Substitutions in a minibinder against a DUF83 domain-containing protein

The target is a DUF83 domain-containing protein from Gammaproteobacteria, possibly a single domain of it.

Target sequence: MVDSFLNDEENIYPIEFKLGGNKPMKGQILQLTAYGLLLQEKYNLPCQIGFILYEKKEKTHQINFDKNRIQQVVIIRDKILSDLDNFLYAR

Starting binder, 63 residues: MSDDDTLEAFLAAIIILGAIMDQAEKNGEASSSERRRILEELLEEADVPEEAAEVVRRIADEL

The predicted pose of the binder on its target:
Amino acid sequence: MVDSFLNDEENIYPIEFKLGGNKPMKGQILQLTAYGLLLQEKYNLPCQIGFILYEKKEKTHQINFDKNRIQQVVIIRDKILSDLDNFLYAR
Amino acid sequence: MSDDDTLEAFLAAIIILGAIMDQAEKNGEASSSERRRILEELLEEADVPEEAAEVVRRIADEL
């Protein structure tokens, strides 16, 4: 889960803290990217990178929200918007 | 369904799909039935409206 973020009035940086592990997995990257897009919309500031901090190993990993990562999130969002509209009106 | 319900469905989908992807990366690709079992466990724990759960199920089937 994404735990927090930094706002330096120019950019938003989502941050996830992990007790264990030593490198980001694909699902964690997907989650961080989605959180970043939501924060970007909420604060109207760019959100181009995020961080996963591994507390036990005292390791920080930077995640760049490149086009492919953003596109994966957008595809999921668009599918949900479409399916929820159909579900609501089918009732 | 309100905008809040849409956001809730989106976050649930991201969390669940991410968990399935992480499981596959860690332990190898799961069978169709094992993916469904993981999905249903996570949906139950998320306590989302049934409308949102159904949308998440449809998205998971496309993976």

The site is mostly helical, spanning target residues Met25 to Leu38 and Gln72 to Arg91, and the binder meets it mainly with its first and third helices. All structures and binding effects here are computed, and none has been measured. Each mutant is compared with the parent, the best design up to that point. Substituted residues are the binder's, and the residues they touch are the target's.

The first mutant has aspartate in place of Glu25, tyrosine in place of Lys26 and tryptophan in place of Glu62. The first two rest on target Met25, Glu25 also hydrogen-bonds to the backbone of target Lys26, and Glu62 forms a salt bridge with Lys79. Predicted affinity falls sharply. No reliable complex emerges, so the damage cannot be traced to one substitution.

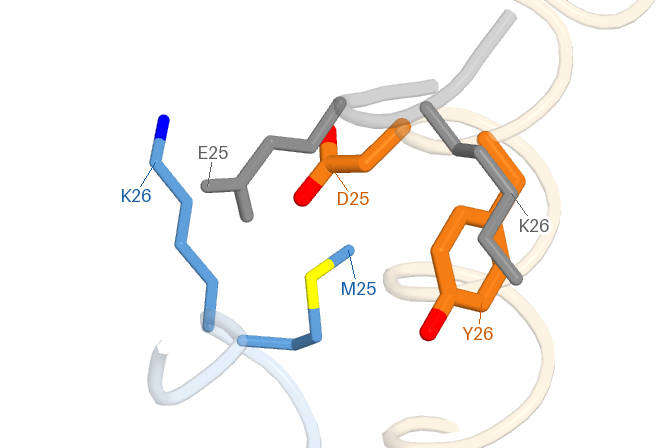
Aspartate 25 and tyrosine 26 beside target Met25 and Lys26, with old side chains gray, new ones orange and target residues blue. These views use one predicted model apiece and draw its polar contacts as dashes; only those that persist from model to model count as bonds in the text.

Methionine in place of Phe10 comes with threonine in place of Asp22 and leucine in place of Glu51. Phe10 lies against Ala34, Leu38, Val73, Ile76, Arg77 and Ile80. Asp22 touches Met25 and hydrogen-bonds to the Gly27 backbone, and Glu51 touches Phe87. This is a far poorer predicted binder. Its placement is uncertain, and disturbing both ends of the first helix may be responsible.

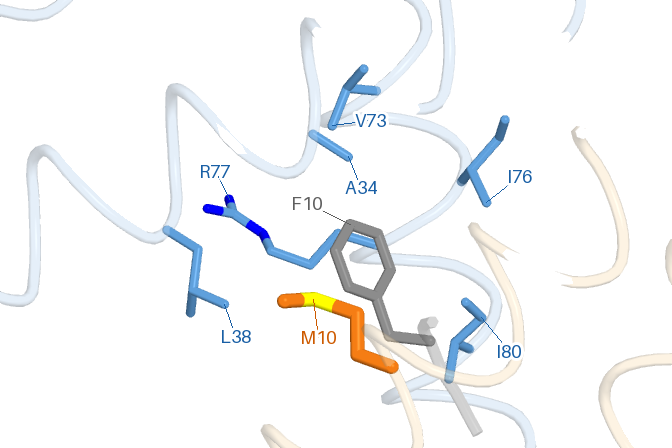
Methionine in place of Phe10, with target Ala34, Leu38, Val73, Ile76, Arg77 and Ile80.

Another mutant puts glutamine in place of Leu7 and lysine in place of Phe10, both of which cover Leu38. The predicted effect is strongly negative, and the binder finds no convincing position. Polar and charged groups probably pay too much for shedding water against this hydrophobic patch.

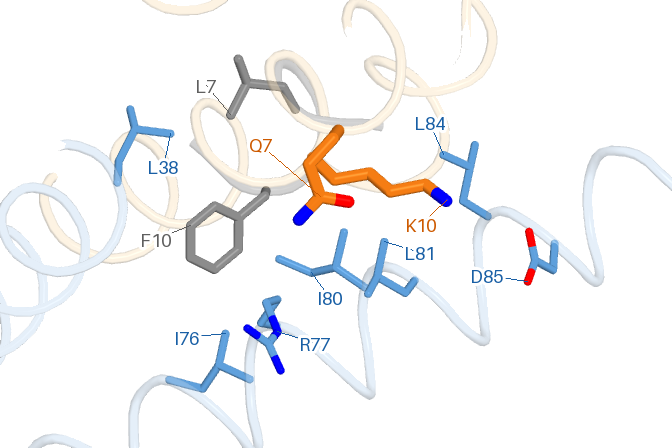
Glutamine 7 and lysine 10 near target Leu38, Ile76, Arg77, Ile80, Leu81 and Leu84.

Leucine in place of Ala9 enlarges a side chain that only grazes Ile80. Predicted binding is essentially unchanged. The leucine reaches Ile80 and Leu84, and binder Arg58 pairs with target Asp83, but the added contacts bring no clear benefit. Ala9 stays.

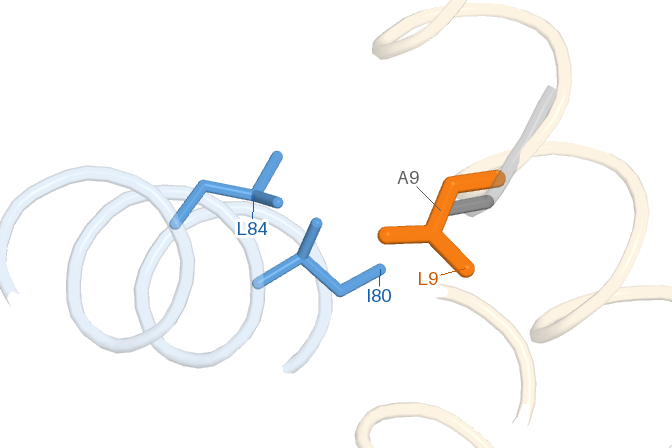
Leucine in place of Ala9, with target Ile80 and Leu84.

Glutamine in place of Glu51 removes the charge from a third-helix residue lying against Phe87. The predicted effect is neutral, and the parent is kept. Glutamine makes the same contact, which apparently needs no charge.

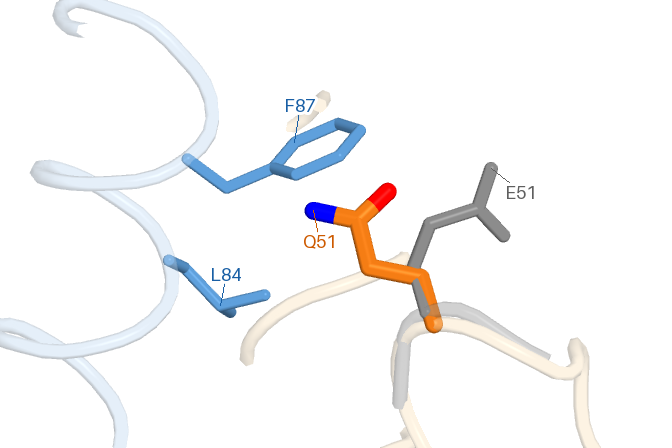
Glutamine in place of Glu51, with target Leu84 and Phe87.

Serine in place of Met1 is paired with aspartate in place of Ile15. The binder's Met1 leans on Leu84 and Leu88, while Ile15 just brushes Gln31. Predicted affinity rises, and this mutant becomes the parent. Ser1 has no lasting contact, Asp15 makes a backbone hydrogen bond with Gln31, and binder Arg58 pairs with target Asp83. A polar residue may suit the neighborhood of Gln31 better than isoleucine, though either substitution could supply the gain.

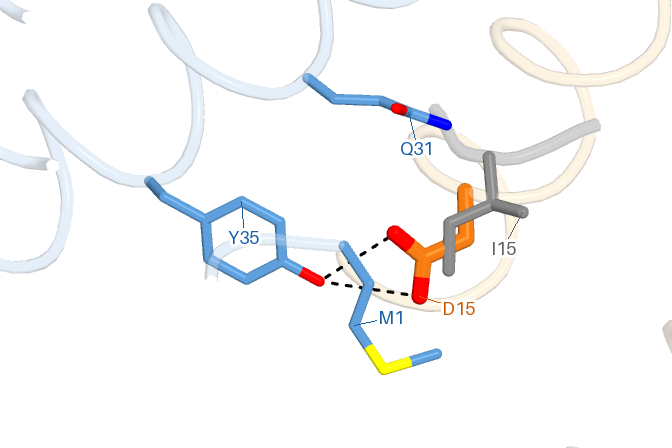
Aspartate in place of Ile15, with target Met1, Gln31 and Tyr35.

The next mutant carries serine in place of Ala9, methionine in place of Asp22 and arginine in place of Glu62. Ala9 skims Ile80 and Leu84, Asp22 bonds to the backbone of Gly27 and Gln28, and Glu62 pairs with Lys79. Predicted binding is greatly reduced, with no trustworthy arrangement of the chains. Methionine cannot replace aspartate's hydrogen bonds, and arginine would face a like charge, so both are plausible causes.

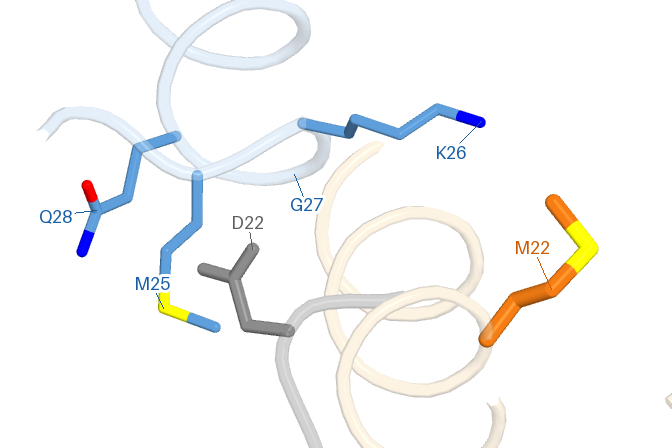
Methionine in place of Asp22, overlaid on the parent's pose, with target Met25 to Gln28.

Asparagine in place of Asp22 alters only the residue bonded to Gly27 and Gln28. Predicted affinity holds level, and the parent stands. Asparagine loses the Gln28 bond but keeps the one to Gly27 and still touches Met25, suggesting that a short hydrogen-bonding group suffices without a charge.

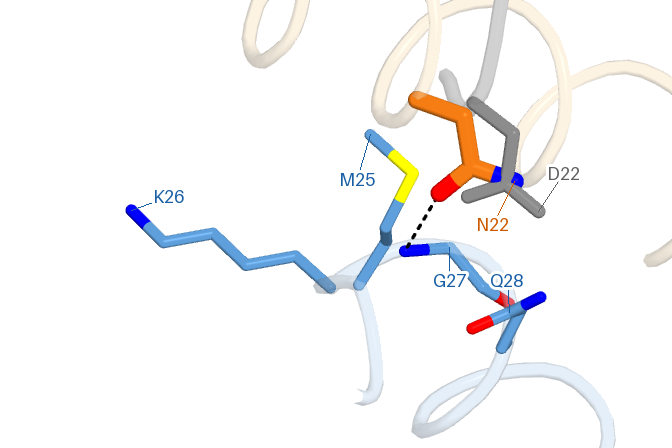
Asparagine in place of Asp22, with target Met25 to Gln28.

Alanine in place of Gly18 is combined with alanine in place of Ile59 and valine in place of Leu63. Gly18 lies loosely by Gly27, Leu30 and Gln31, Ile59 presses on Lys79 and Ile80, and the terminal Leu63 has no regular partner. The predicted effect is strongly positive, and all three are carried forward. Ala18 fits against Gly27 and Gln31, Ala59 retains Ile80, and Val63 lightly meets Leu30, Gln72 and Ile76. Binder Glu62 gains Ile75 and a backbone hydrogen bond with Gln72, and binder Met21 gains Leu30, although Asp15 loses its backbone bond. Alanine may fill a gap and steady the helix at 18, while less bulk at 59 may let the third helix settle closer. Their shares cannot be separated.

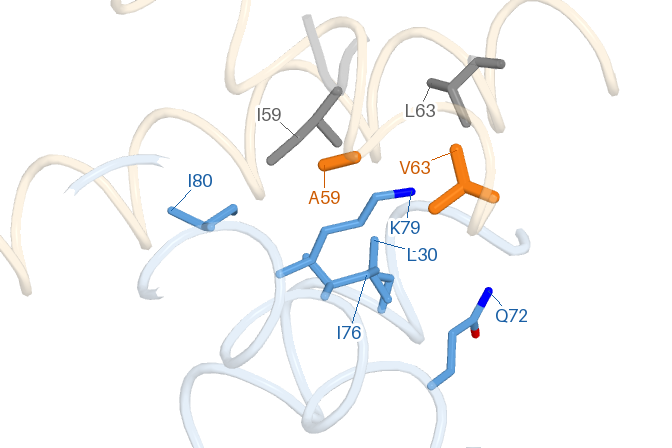
Alanine 59 and valine 63, with target Leu30, Gln72, Ile76, Lys79 and Ile80.

Glutamate in place of Ala30 changes a binder loop residue with no persistent target contact. Predicted binding is improved, making this the new parent. Glu30 forms a salt bridge with target Lys26, and this added charge pair at the edge of the site probably explains the gain.

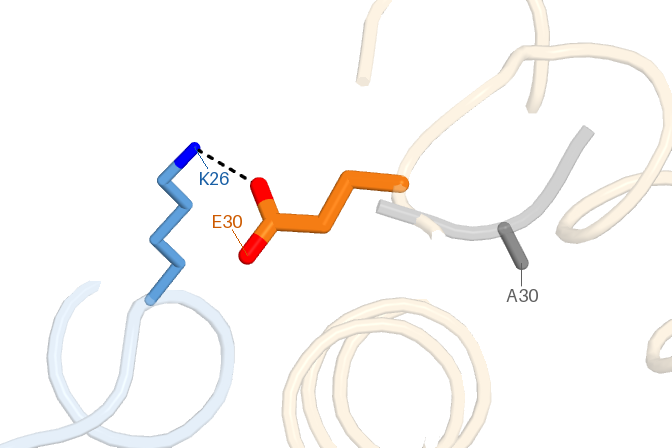
Glutamate in place of Ala30, with target Lys26.

Lysine in place of Leu17 accompanies aspartate in place of Glu51 and serine in place of Glu62. Leu17 covers Ile76, and Glu51 now pairs with Arg91. Glu62 bonds with Gln72, lies along Ile75 and Ile76, and pairs with Lys79. The combination is expected to hurt badly. Asp51 keeps its salt bridge, but Ser62 only grazes Ile75, Lys17 sits against hydrophobic Leu30 and Ile76, and binder Glu30 parts from target Lys26. A poorly placed charge and lost salt bridges likely both contribute.

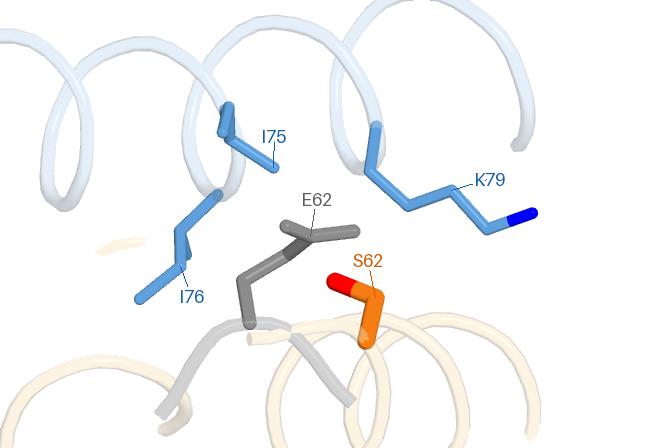
Serine in place of Glu62, with target Ile75, Ile76 and Lys79.

Tyrosine in place of Met21, lysine in place of Val55 and tyrosine in place of Ala59 form the next mutant. Met21 touches target Lys26, Gly27 and Leu30. Val55 touches Ile80, Asp83 and Phe87, and Ala59 touches Ile80. Predicted affinity falls steeply. Tyr21 loses Gly27, and Lys55 keeps only Asp83. Tyr59 adds Lys79 and a hydrogen bond to Asp83, but binder Arg58 loses its backbone bond with Lys79. The longer side chains may spoil the third helix's close hydrophobic fit.

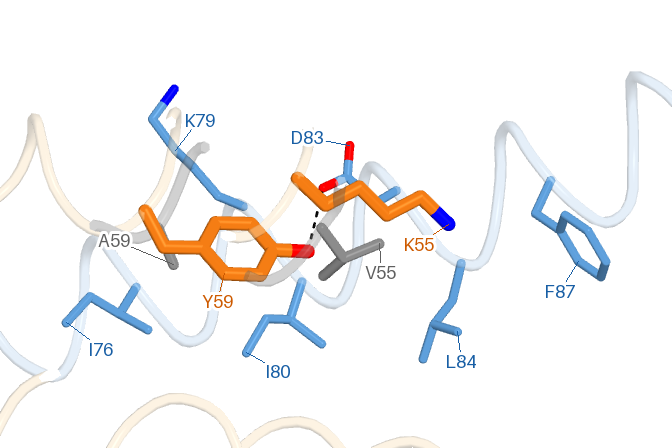
Lysine 55 and tyrosine 59, with target Ile76, Lys79, Ile80, Asp83, Leu84 and Phe87.

Proline in place of Glu51 replaces the partner of Arg91. Predicted binding is about the same, so Glu51 remains. Proline touches Leu88 instead, and binder Asp61 pairs with target Lys79. The Arg91 salt bridge seems dispensable, and proline is probably tolerated because it sits near the start of the helix.

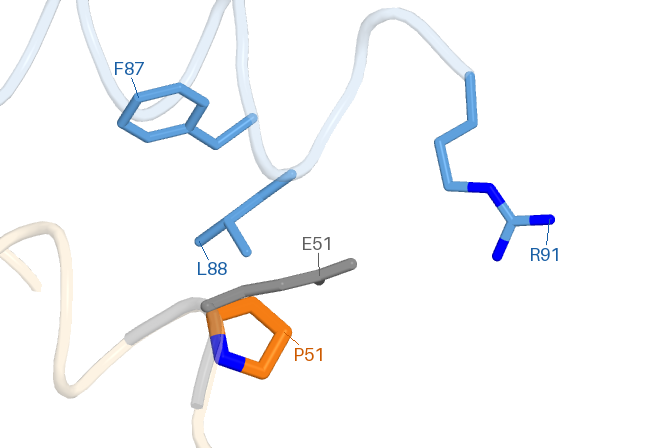
Proline in place of Glu51, with target Phe87, Leu88 and Arg91.

Leucine in place of Phe10 swaps out the ring that now meets Ala34, Leu38, Val73 and Arg77. There is little predicted effect, and the parent is retained. Leucine keeps Arg77 and shifts to Ile80 and Leu81, while neighboring binder residues trade contacts. This patch appears to accept a sizable hydrophobic side chain without requiring an aromatic one.

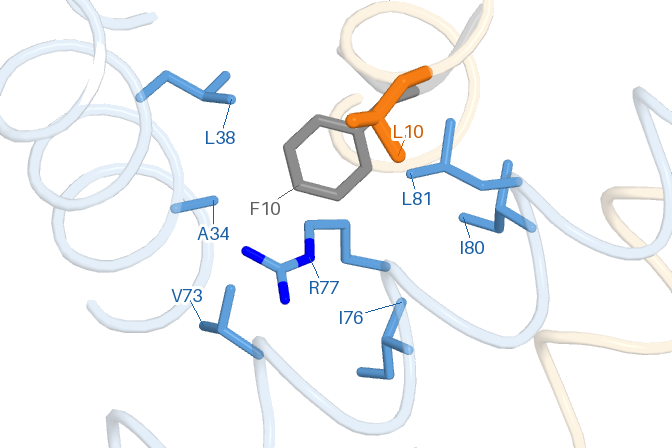
Leucine in place of Phe10, with target Ala34, Leu38, Val73, Ile76, Arg77, Ile80 and Leu81.

Asparagine in place of Asp15 and asparagine in place of Asp22 remove two charges. In this parent, Asp15 hydrogen-bonds to Gln31 and Asp22 to the Gly27 backbone. Predicted affinity hardly moves, and both aspartates stay. The amides preserve both bonds, so hydrogen bonding seems to matter more than charge here.

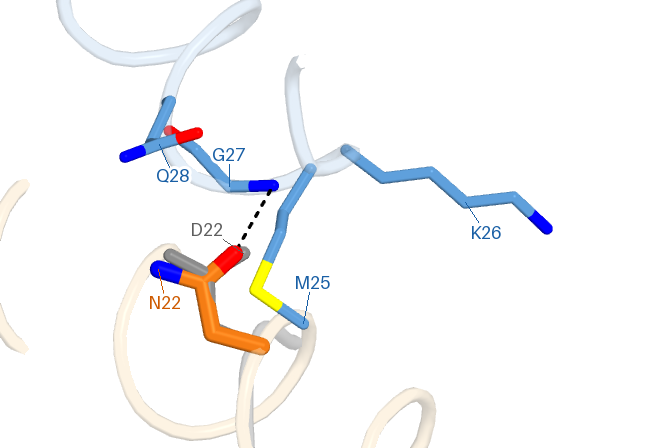
Asparagine in place of Asp22, beside target Met25, Lys26, Gly27 and Gln28.

Lysine in place of Glu25 is joined by alanine in place of Arg58. Glu25 touches Met25 and bonds to the backbone of target Lys26, while Arg58 pairs with Asp83 and makes a backbone hydrogen bond with Lys79. The result is a poorer predicted binder. Lys25 keeps only Met25, Ala58 scarcely reaches either partner, and binder Glu30 loses its salt bridge. These missing polar links are the likely cost, though neither substitution is isolated.

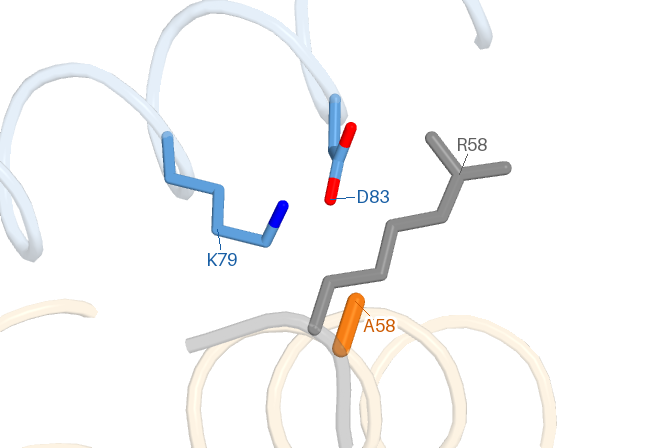
Alanine in place of Arg58, with target Lys79 and Asp83.

Asparagine in place of Ala18 comes with methionine in place of Glu51 and lysine in place of Glu62. Ala18 sits against Gly27 and Gln31, Glu51 pairs with Arg91, and Glu62 spans Gln72 to Lys79. The predicted effect is severely negative, and no dependable complex forms. Since position 51 tolerates other changes, crowding at 18 or repulsion between Lys62 and target Lys79 is the likelier cause.

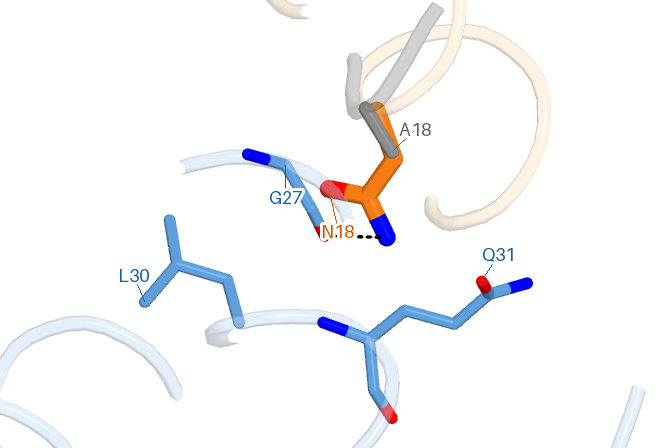
Asparagine in place of Ala18, with target Gly27, Leu30 and Gln31.

Valine in place of Ala13 is combined with serine in place of Met21 and serine in place of Glu62. Ala13 is at the fringe of Ile80, Met21 covers target Lys26, Gly27 and Leu30, and Glu62 holds Lys79 and its neighbors. Predicted binding is reduced. Val13 meets Ile80 more fully, but both serines make only glancing contacts, and binder Val55 loses Ile80 and Phe87. The lost packing and Lys79 salt bridge probably outweigh anything valine adds.

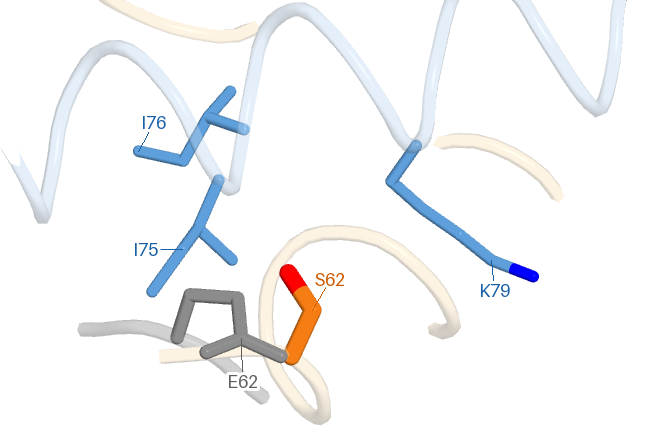
Serine in place of Glu62, beside target Ile75, Ile76 and Lys79.

The best design carries Ser1, Asp15, Ala18, Glu30, Ala59 and Val63. It is a far better predicted binder than the start, with a confidently modelled interface.

Final sequence: SSDDDTLEAFLAAIDILAAIMDQAEKNGEESSSERRRILEELLEEADVPEEAAEVVRRAADEV

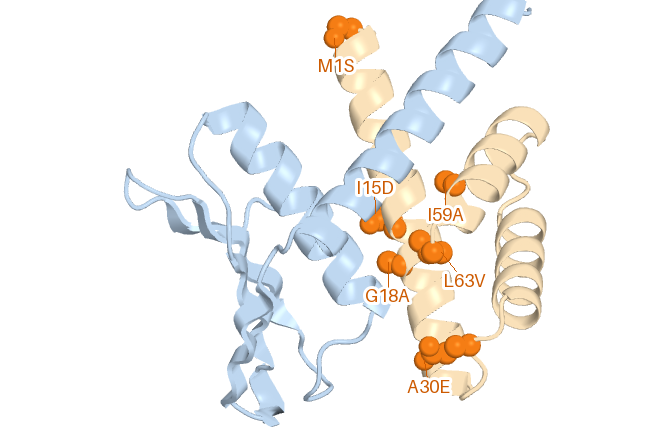
The final complex, with the target pale blue, the binder pale orange and side chains that differ from the start as orange spheres.

The predictions favor a hydrophobic first-helix face, with binder Leu7, Phe10, Leu11, Ile14, Leu17 and Met21 covering target Leu30, Ala34, Leu38, Val73 and Ile76. Leucine also serves at 10. They favor compact side chains where the helices approach the target, namely Ala18 by Gly27, and Val55 and Ala59 by Ile80. Positions 15 and 22 suit aspartate or asparagine, bonding to target Gln31 and Gly27.

Around this core, the preferred design pairs binder Glu30 with target Lys26, Arg58 with Asp83 and Glu62 with Lys79, and keeps Glu25 bonded to the target backbone. Position 51 is permissive, and extra bulk at 9 offers no predicted gain. The predictions argue against charges on the hydrophobic face, large residues at 18, 55 or 59, and trimming 21 or 58. Every mutant that replaces Glu62 is a poorer predicted binder. These cautions all come from combined substitutions, so the case against any single one is less certain.